# A minibinder against an archaeal Lrp/AsnC regulator

A phenylalanine on an aspartate-rich helix was the most distinctive residue of the site, offering an aromatic surface beside a patch of negative charge. Nearby ran a strand with backbone groups available for pairing. The target was an Lrp/AsnC family transcriptional regulator from a Candidatus Bathyarchaeota archaeon. All structures and binding outcomes here were computed predictions, and none came from an assay.

Target sequence: MLSYVLLKVKPGYDRKVLQELSELTQVKEAETVYGEYDLIVKVDIETLDDLDDFVFNTLRKIAGIEKTTTLLTSEILGEETDVTK

Starting binder, 94 residues: ERFRRRLFRRREKVSAEEMEQLLREAFEEIERLSGRLPRDAAEFLDLLYRFVRRSSGEFELYFYAERDGNSPVFVIYVRNDDGNDVIVIFPSSQ

In silico complex, binder last:
């Protein structure tokens, strides 16, 4: 299951947070963005329960992260095979 | 053909218990507007309950509807004082 988490980080923490994210197997991509959030993170996690646990117990514990916004879509749950929509 | 963005918003922050009720009402509104809940709506509602129960502090609910033909797109946005927000999107083609 693929989902995105938007992060707001403390000023000066972007590189440090990116480095920590790169060490997590659940994280597929992480990039800086400009706007209300500082980073966008693509995560691949099997279940919604595991995603909730990852955000709460892993992401939120990284120093420098001030806010997380988890983005979920129902297509993620319904797309087990090669069906596109 | 496209809904104006619709905001279902509480002006005051609410407790976790009240947020669970507001989330149920939001899913009922999705059913009213689209004529049917998405197949996995119950699972997403359970996830949102878990997010609310694991978070500290108070919450706000934002509800958005965007029309895409006859199957509207819905967005539920839960904000939390503890900085752990969740956005759930129900796309029109499901």

The binder's second helix lay against the target's acidic helix, while its fourth strand paired with the target's backbone from Thr68 to Ser74. Each step edited the best design so far, called the parent.

## The helix face and the paired strand

In step 1, changing binder aspartate 40 to glutamate was predicted to make the complex form less readily. Asp40, in a loop, had rested against target Leu77, and the variant could not be placed reliably. Since the charge was conserved, the extra length may have fitted poorly.

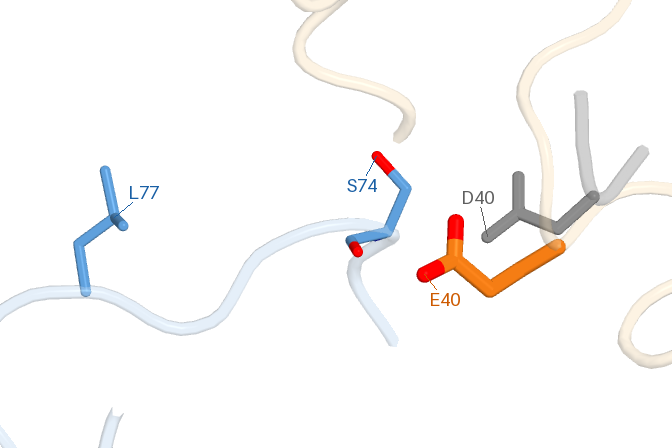
Aspartate 40 to glutamate near target Ser74 and Leu77, with the old side chain gray, the new one orange and target residues blue. These views use one predicted model apiece and draw its polar contacts as dashes; the text follows the consensus of the predictions, so the two can differ.

For step 2, the model suggested that tyrosine 77 to phenylalanine with asparagine 84 to aspartate hindered recognition. Binder Tyr77 had no steady contact, but Asn84 had leaned on target Arg60 and hydrogen-bonded to Thr68. Losing the amide's donor group may have mattered, although no dependable pose emerged and neither edit was isolated.

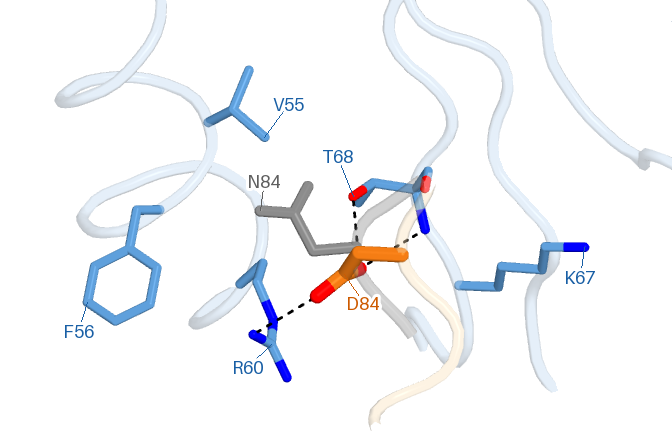
Asparagine 84 to aspartate, with target Phe56, Arg60, Lys67 and Thr68.

Following glutamate 43 to valine and phenylalanine 90 to tyrosine in step 3, the binder was expected to bind far less tightly. The original residues had touched target Leu48 and Ser74, respectively, and the new contacts were uncertain. Valine suits helices poorly and tyrosine's hydroxyl needs room and a partner, so either could have contributed.

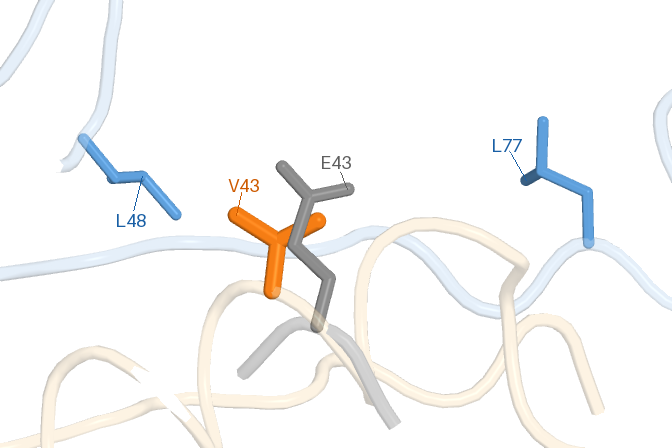
Glutamate 43 to valine, beside target Leu48 and Leu77.

Step 4 combined arginine 54 to tyrosine, asparagine 84 to aspartate and valine 86 to threonine, and the variant bound far more weakly in the model. Binder Arg54 had lain against target Phe56 and formed salt bridges with Asp52 and Asp53, which tyrosine could not replace. The binder also lost the Asn84 amide and gained polarity where Val86 had grazed target Thr70 and Leu72. No clear pose remained, and the effects could not be separated.

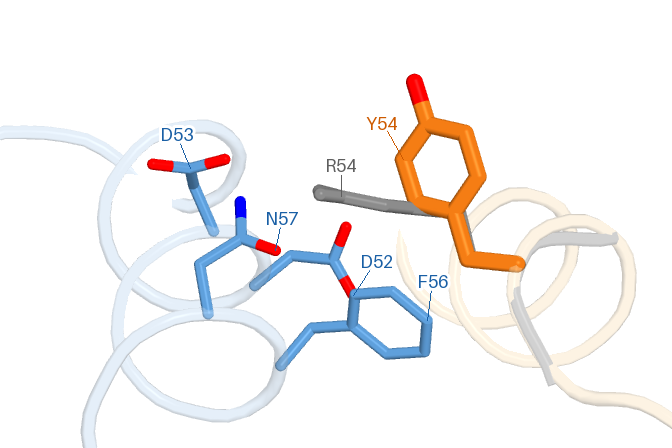
Arginine 54 to tyrosine, overlaid on the parent's pose, with target Asp52, Asp53 and Phe56.

In step 5, phenylalanine 51 to glutamine with aspartate 85 to leucine greatly impaired predicted binding. Binder Phe51 had only brushed target Asp52 and Thr70, whereas Asp85 had formed a salt bridge with target Lys67 and backbone bonds with Thr68 and Thr70. The variant's placement was unresolved, but removing the lysine's charge partner was a plausible cost.

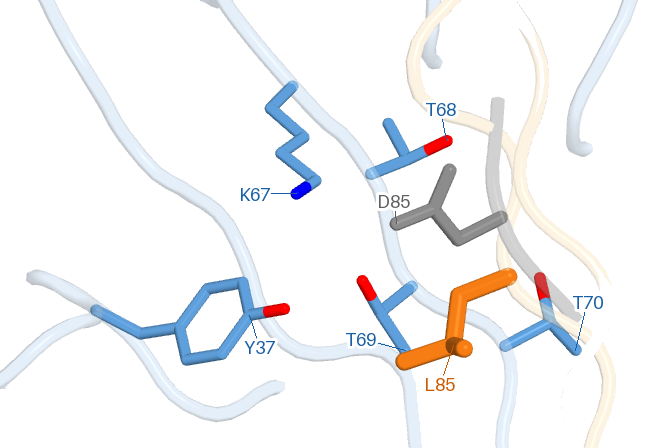
Aspartate 85 to leucine, overlaid on the parent's pose, with target Lys67, Thr68, Thr69 and Thr70.

With leucine 47 to phenylalanine, arginine 54 to glutamate and phenylalanine 90 to glutamate in step 6, the complex was predicted to form less readily. Binder Leu47 had met target Leu48, and binder Phe90 had met target Ser74. No convincing arrangement was found. Repulsion between the new Glu54 and the target's aspartates seemed likely, though three simultaneous edits said little about any one.

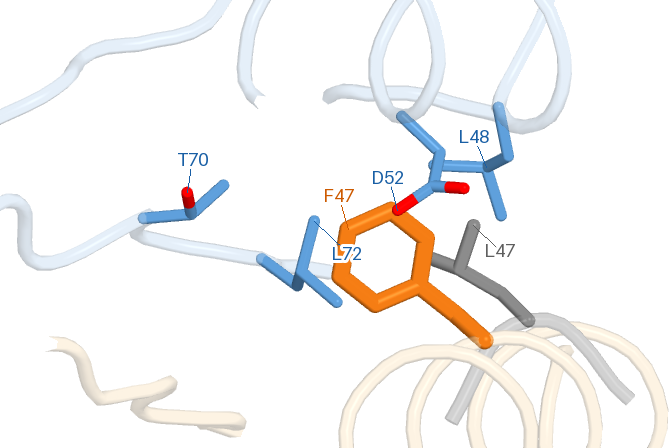
Leucine 47 to phenylalanine, among target Leu48, Asp52, Thr70 and Leu72.

In step 7, the model suggested that arginine 54 to aspartate alone severely hindered recognition. A short acid replaced the long cation that had reached target Asp52, Asp53 and Phe56, and the binder had no settled pose. It probably suffered from both charge repulsion and lost packing.

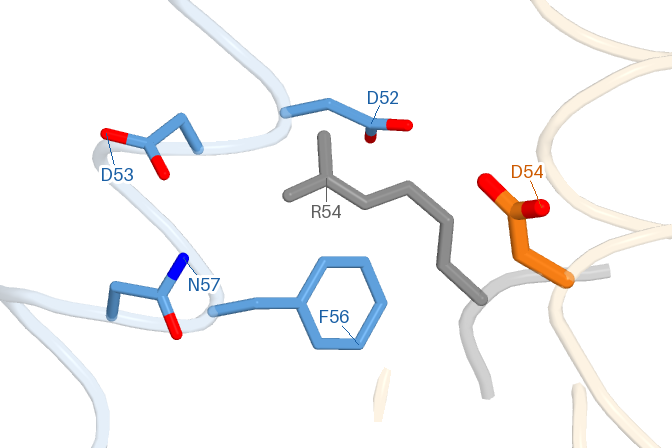
Arginine 54 to aspartate, with target Asp52, Asp53 and Phe56.

After glutamate 43 to lysine and serine 55 to isoleucine in step 8, binding was expected to be far less tight. Binder Glu43 had rested on target Leu48, and Ser55 had skimmed target Phe56. The charge reversal may have disturbed an arginine-rich helix, or the branched isoleucine the following loop, but no trustworthy structure showed which. The starting design remained the parent.

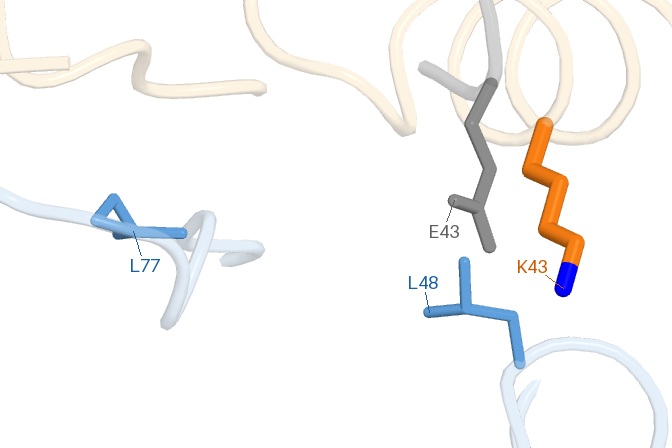
Glutamate 43 to lysine, near target Leu48 and Leu77.

## The strand's far end and the leucine patch

In step 9, the proline 91 to glutamate variant bound more strongly in the model and became the parent. Binder Pro91 had lightly touched target Thr73 and Ser74, and Glu91 was just as loosely placed by Ser74 and Ile76. The pose shifted, and binder Glu43 left target Leu48. With no new salt bridge, the benefit may have come from removing proline, which restricts a strand's shape and lacks a backbone hydrogen-bond donor.

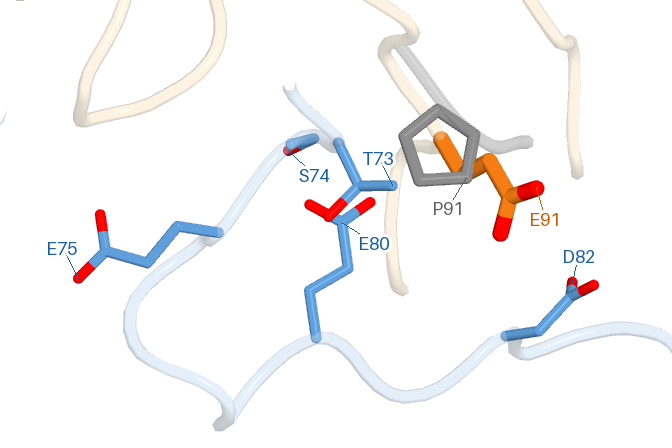
Proline 91 to glutamate, with target Thr73, Ser74 and Glu75.

In step 10, glutamate 28 to alanine, leucine 47 to phenylalanine and glutamate 91 to lysine together improved predicted binding, and all were carried forward. Binder position 28 made no steady contact either way. Leu47 had contacted target Leu48 and Leu72, and the larger ring also reached Leu51 and Asp52. Binder Lys91 now made backbone hydrogen bonds with target Ser74 and Ile76. Fuller coverage of the leucines and longer strand pairing were both plausible contributors, and Phe47 was evidently acceptable without its partners from step 6.

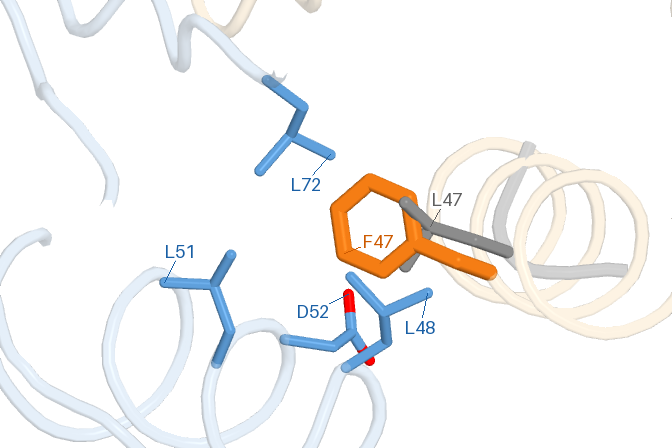
Leucine 47 to phenylalanine, among target Leu48, Leu51, Asp52 and Leu72.

With phenylalanine 90 to isoleucine in step 11, the complex was predicted to form about as readily, so the parent stayed. Isoleucine kept the contact with target Ile76 but gave up Ser74, which binder Pro38 and Asp40 picked up. Binder Phe74 left target Ile76, and binder Asp82 lost its salt bridge to target Arg60. Gains and losses apparently balanced.

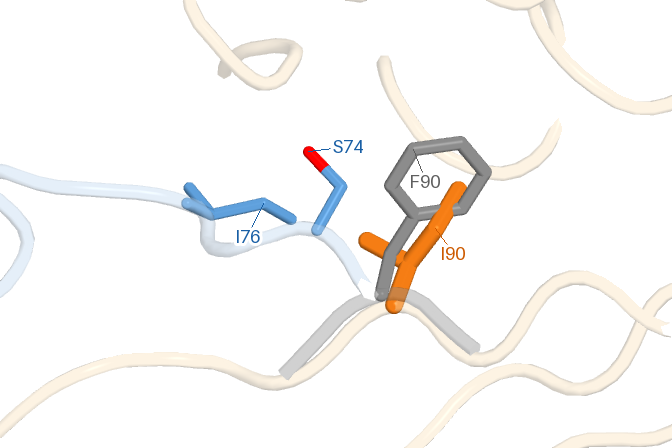
Phenylalanine 90 to isoleucine, beside target Ser74 and Ile76.

For step 12, the model suggested that phenylalanine 90 to isoleucine with serine 92 to alanine hardly affected recognition. Alanine settled against target Ile76, which serine had only grazed, and binder Arg36 and Pro38 gained contacts. The losses of step 11 recurred, however, and neither edit was kept.

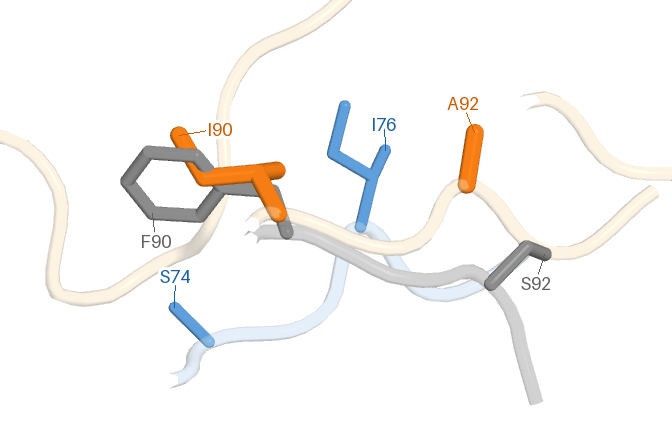
Phenylalanine 90 to isoleucine and serine 92 to alanine, with target Ser74 and Ile76.

Following alanine 26 to glycine and lysine 91 to glutamate in step 13, the binder was expected to bind less tightly. Glu91 kept the backbone bonds to target Ser74 and Ile76, so these did not require lysine, while binder Asp82 lost its salt bridge to target Arg60. Position 26 had no steady target contact. Glycine may have loosened the first helix, or glutamate may have suited the acidic target less well.

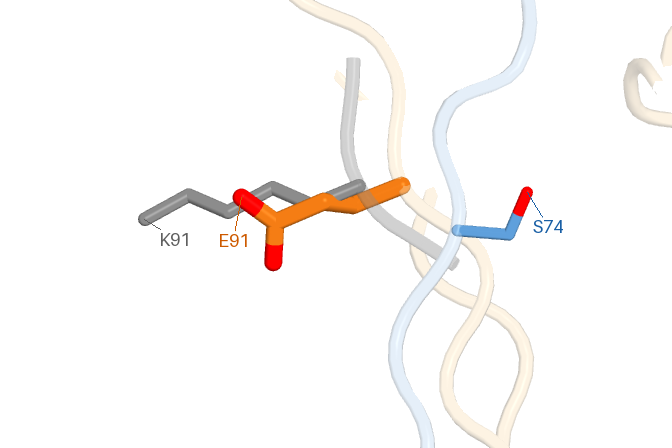
Lysine 91 to glutamate, next to target Ser74.

## Around the target's Phe56 and its acidic tail

In step 14, the arginine 54 to lysine variant bound much like the parent in the model and was not adopted. Lysine preserved the packing against target Phe56 and the salt bridge to Asp52, though not the one to Asp53, and binder Asn84 gained a hydrogen bond to target Arg60. Set beside step 7, this suggested that a long, positive side chain was what mattered.

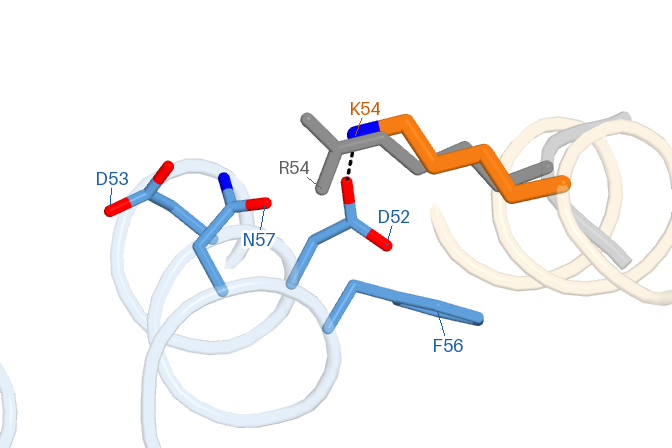
Arginine 54 to lysine, with target Asp52, Asp53 and Phe56.

In step 15, arginine 39 to leucine impaired predicted binding. This binder loop residue traded its contact with target Leu77 for one with Glu80, and binder Ile89 came away from target Leu71. A hydrophobic group was presumably a poorer neighbor than arginine for the target's acidic tail.

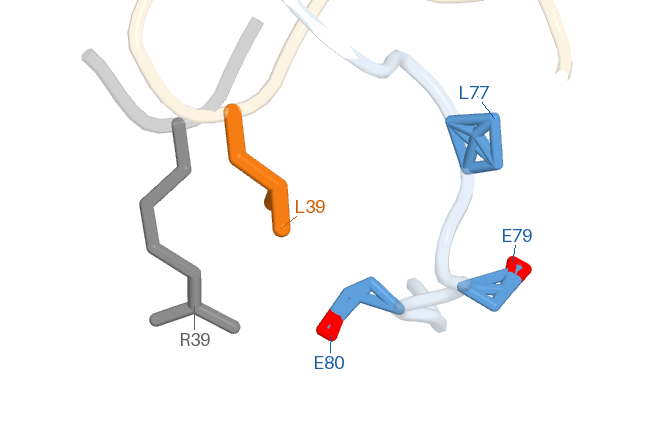
Arginine 39 to leucine, near target Leu77, Glu79 and Glu80.

With serine 55 to methionine and phenylalanine 74 to leucine in step 16, the complex was predicted to form far less readily. Methionine made fuller contact with target Phe56 than serine had, and leucine still met target Ile76. The contacts did not explain the drop.

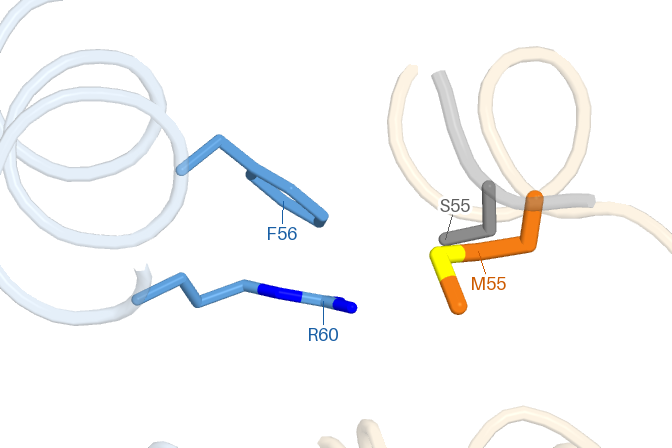
Serine 55 to methionine, beside target Phe56 and Arg60.

For step 17, the model suggested that phenylalanine 44 to isoleucine with phenylalanine 51 to alanine enhanced recognition, and this variant became the parent. Binder Phe44 had pressed against target Leu48, Leu72 and Ser74, whereas isoleucine only brushed Leu48 and Ser74. Alanine gave up Phe51's contact with target Phe56, and salt bridges to target Asp53 and Arg60 disappeared. In exchange, binder Pro38 and Asp40 engaged target Ser74, and binder Asp82 made a backbone hydrogen bond to Arg60. Less bulk may have let the loops settle closer, though neither edit could be credited alone.

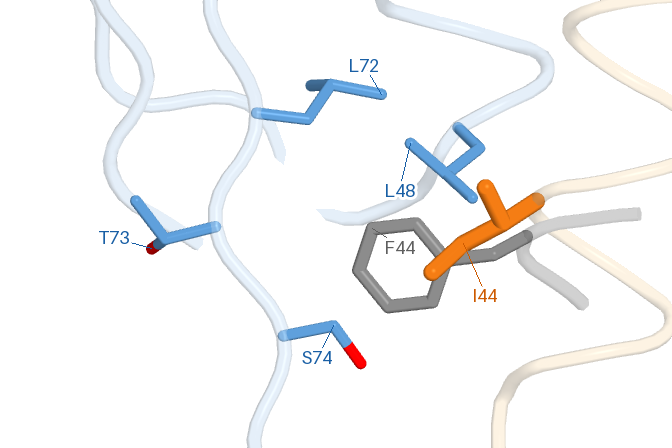
Phenylalanine 44 to isoleucine, with target Leu48, Leu72, Thr73 and Ser74.

After glutamine 94 to arginine in step 18, the binder was expected to bind about as tightly as the parent, which was retained. Glutamine had made no steady contact, while arginine formed a salt bridge with target Glu80. An ion pair at a presumably mobile, exposed chain end may have been worth little.

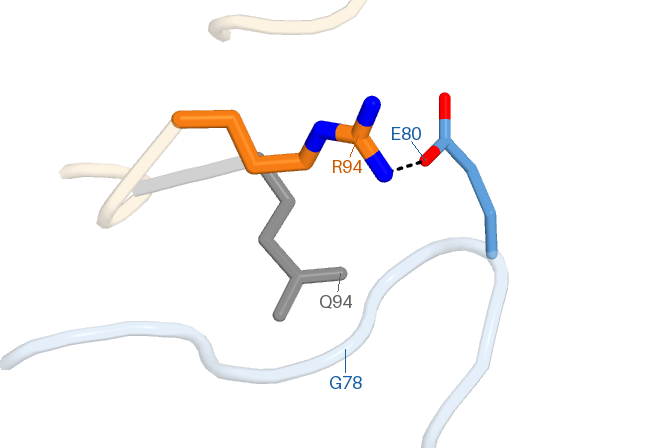
Glutamine 94 to arginine, near target Gly78 and Glu80.

## The whole interface

The best design came from step 17 and was predicted to bind far better than the start, with a confidently modelled interface. It carried glutamate 28 to alanine, phenylalanine 44 to isoleucine, leucine 47 to phenylalanine, phenylalanine 51 to alanine and proline 91 to lysine.

Final binder: ERFRRRLFRRREKVSAEEMEQLLREAFAEIERLSGRLPRDAAEILDFLYRAVRRSSGEFELYFYAERDGNSPVFVIYVRNDDGNDVIVIFKSSQ

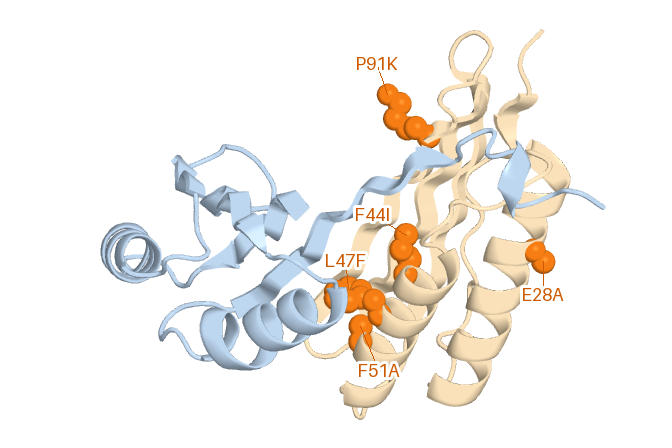
The final complex, with the target pale blue, the binder pale orange and side chains that differ from the start as orange spheres.

The predictions favored a binder strand paired with the target from Thr68 through Ile76, without proline at binder position 91. Along it, the best design kept Asn84 for target Arg60 and Thr68, an acid at 85 for target Lys67, and hydrophobic residues at 87 to 90 for target Leu71, Leu72 and Ile76. Phenylalanine and isoleucine served about equally at 90.

On the binder's helix, the predictions favored arginine or lysine at 54 against target Asp52 and Phe56, while the unedited Arg50 paired with target Asp49. Within combined edits, they also favored an aromatic ring at 47 over the target's leucines and smaller side chains at 44 and 51. They most clearly disfavored aspartate at binder position 54, followed by glutamate at 40 and leucine at 39, and an added contact did not by itself guarantee better predicted binding.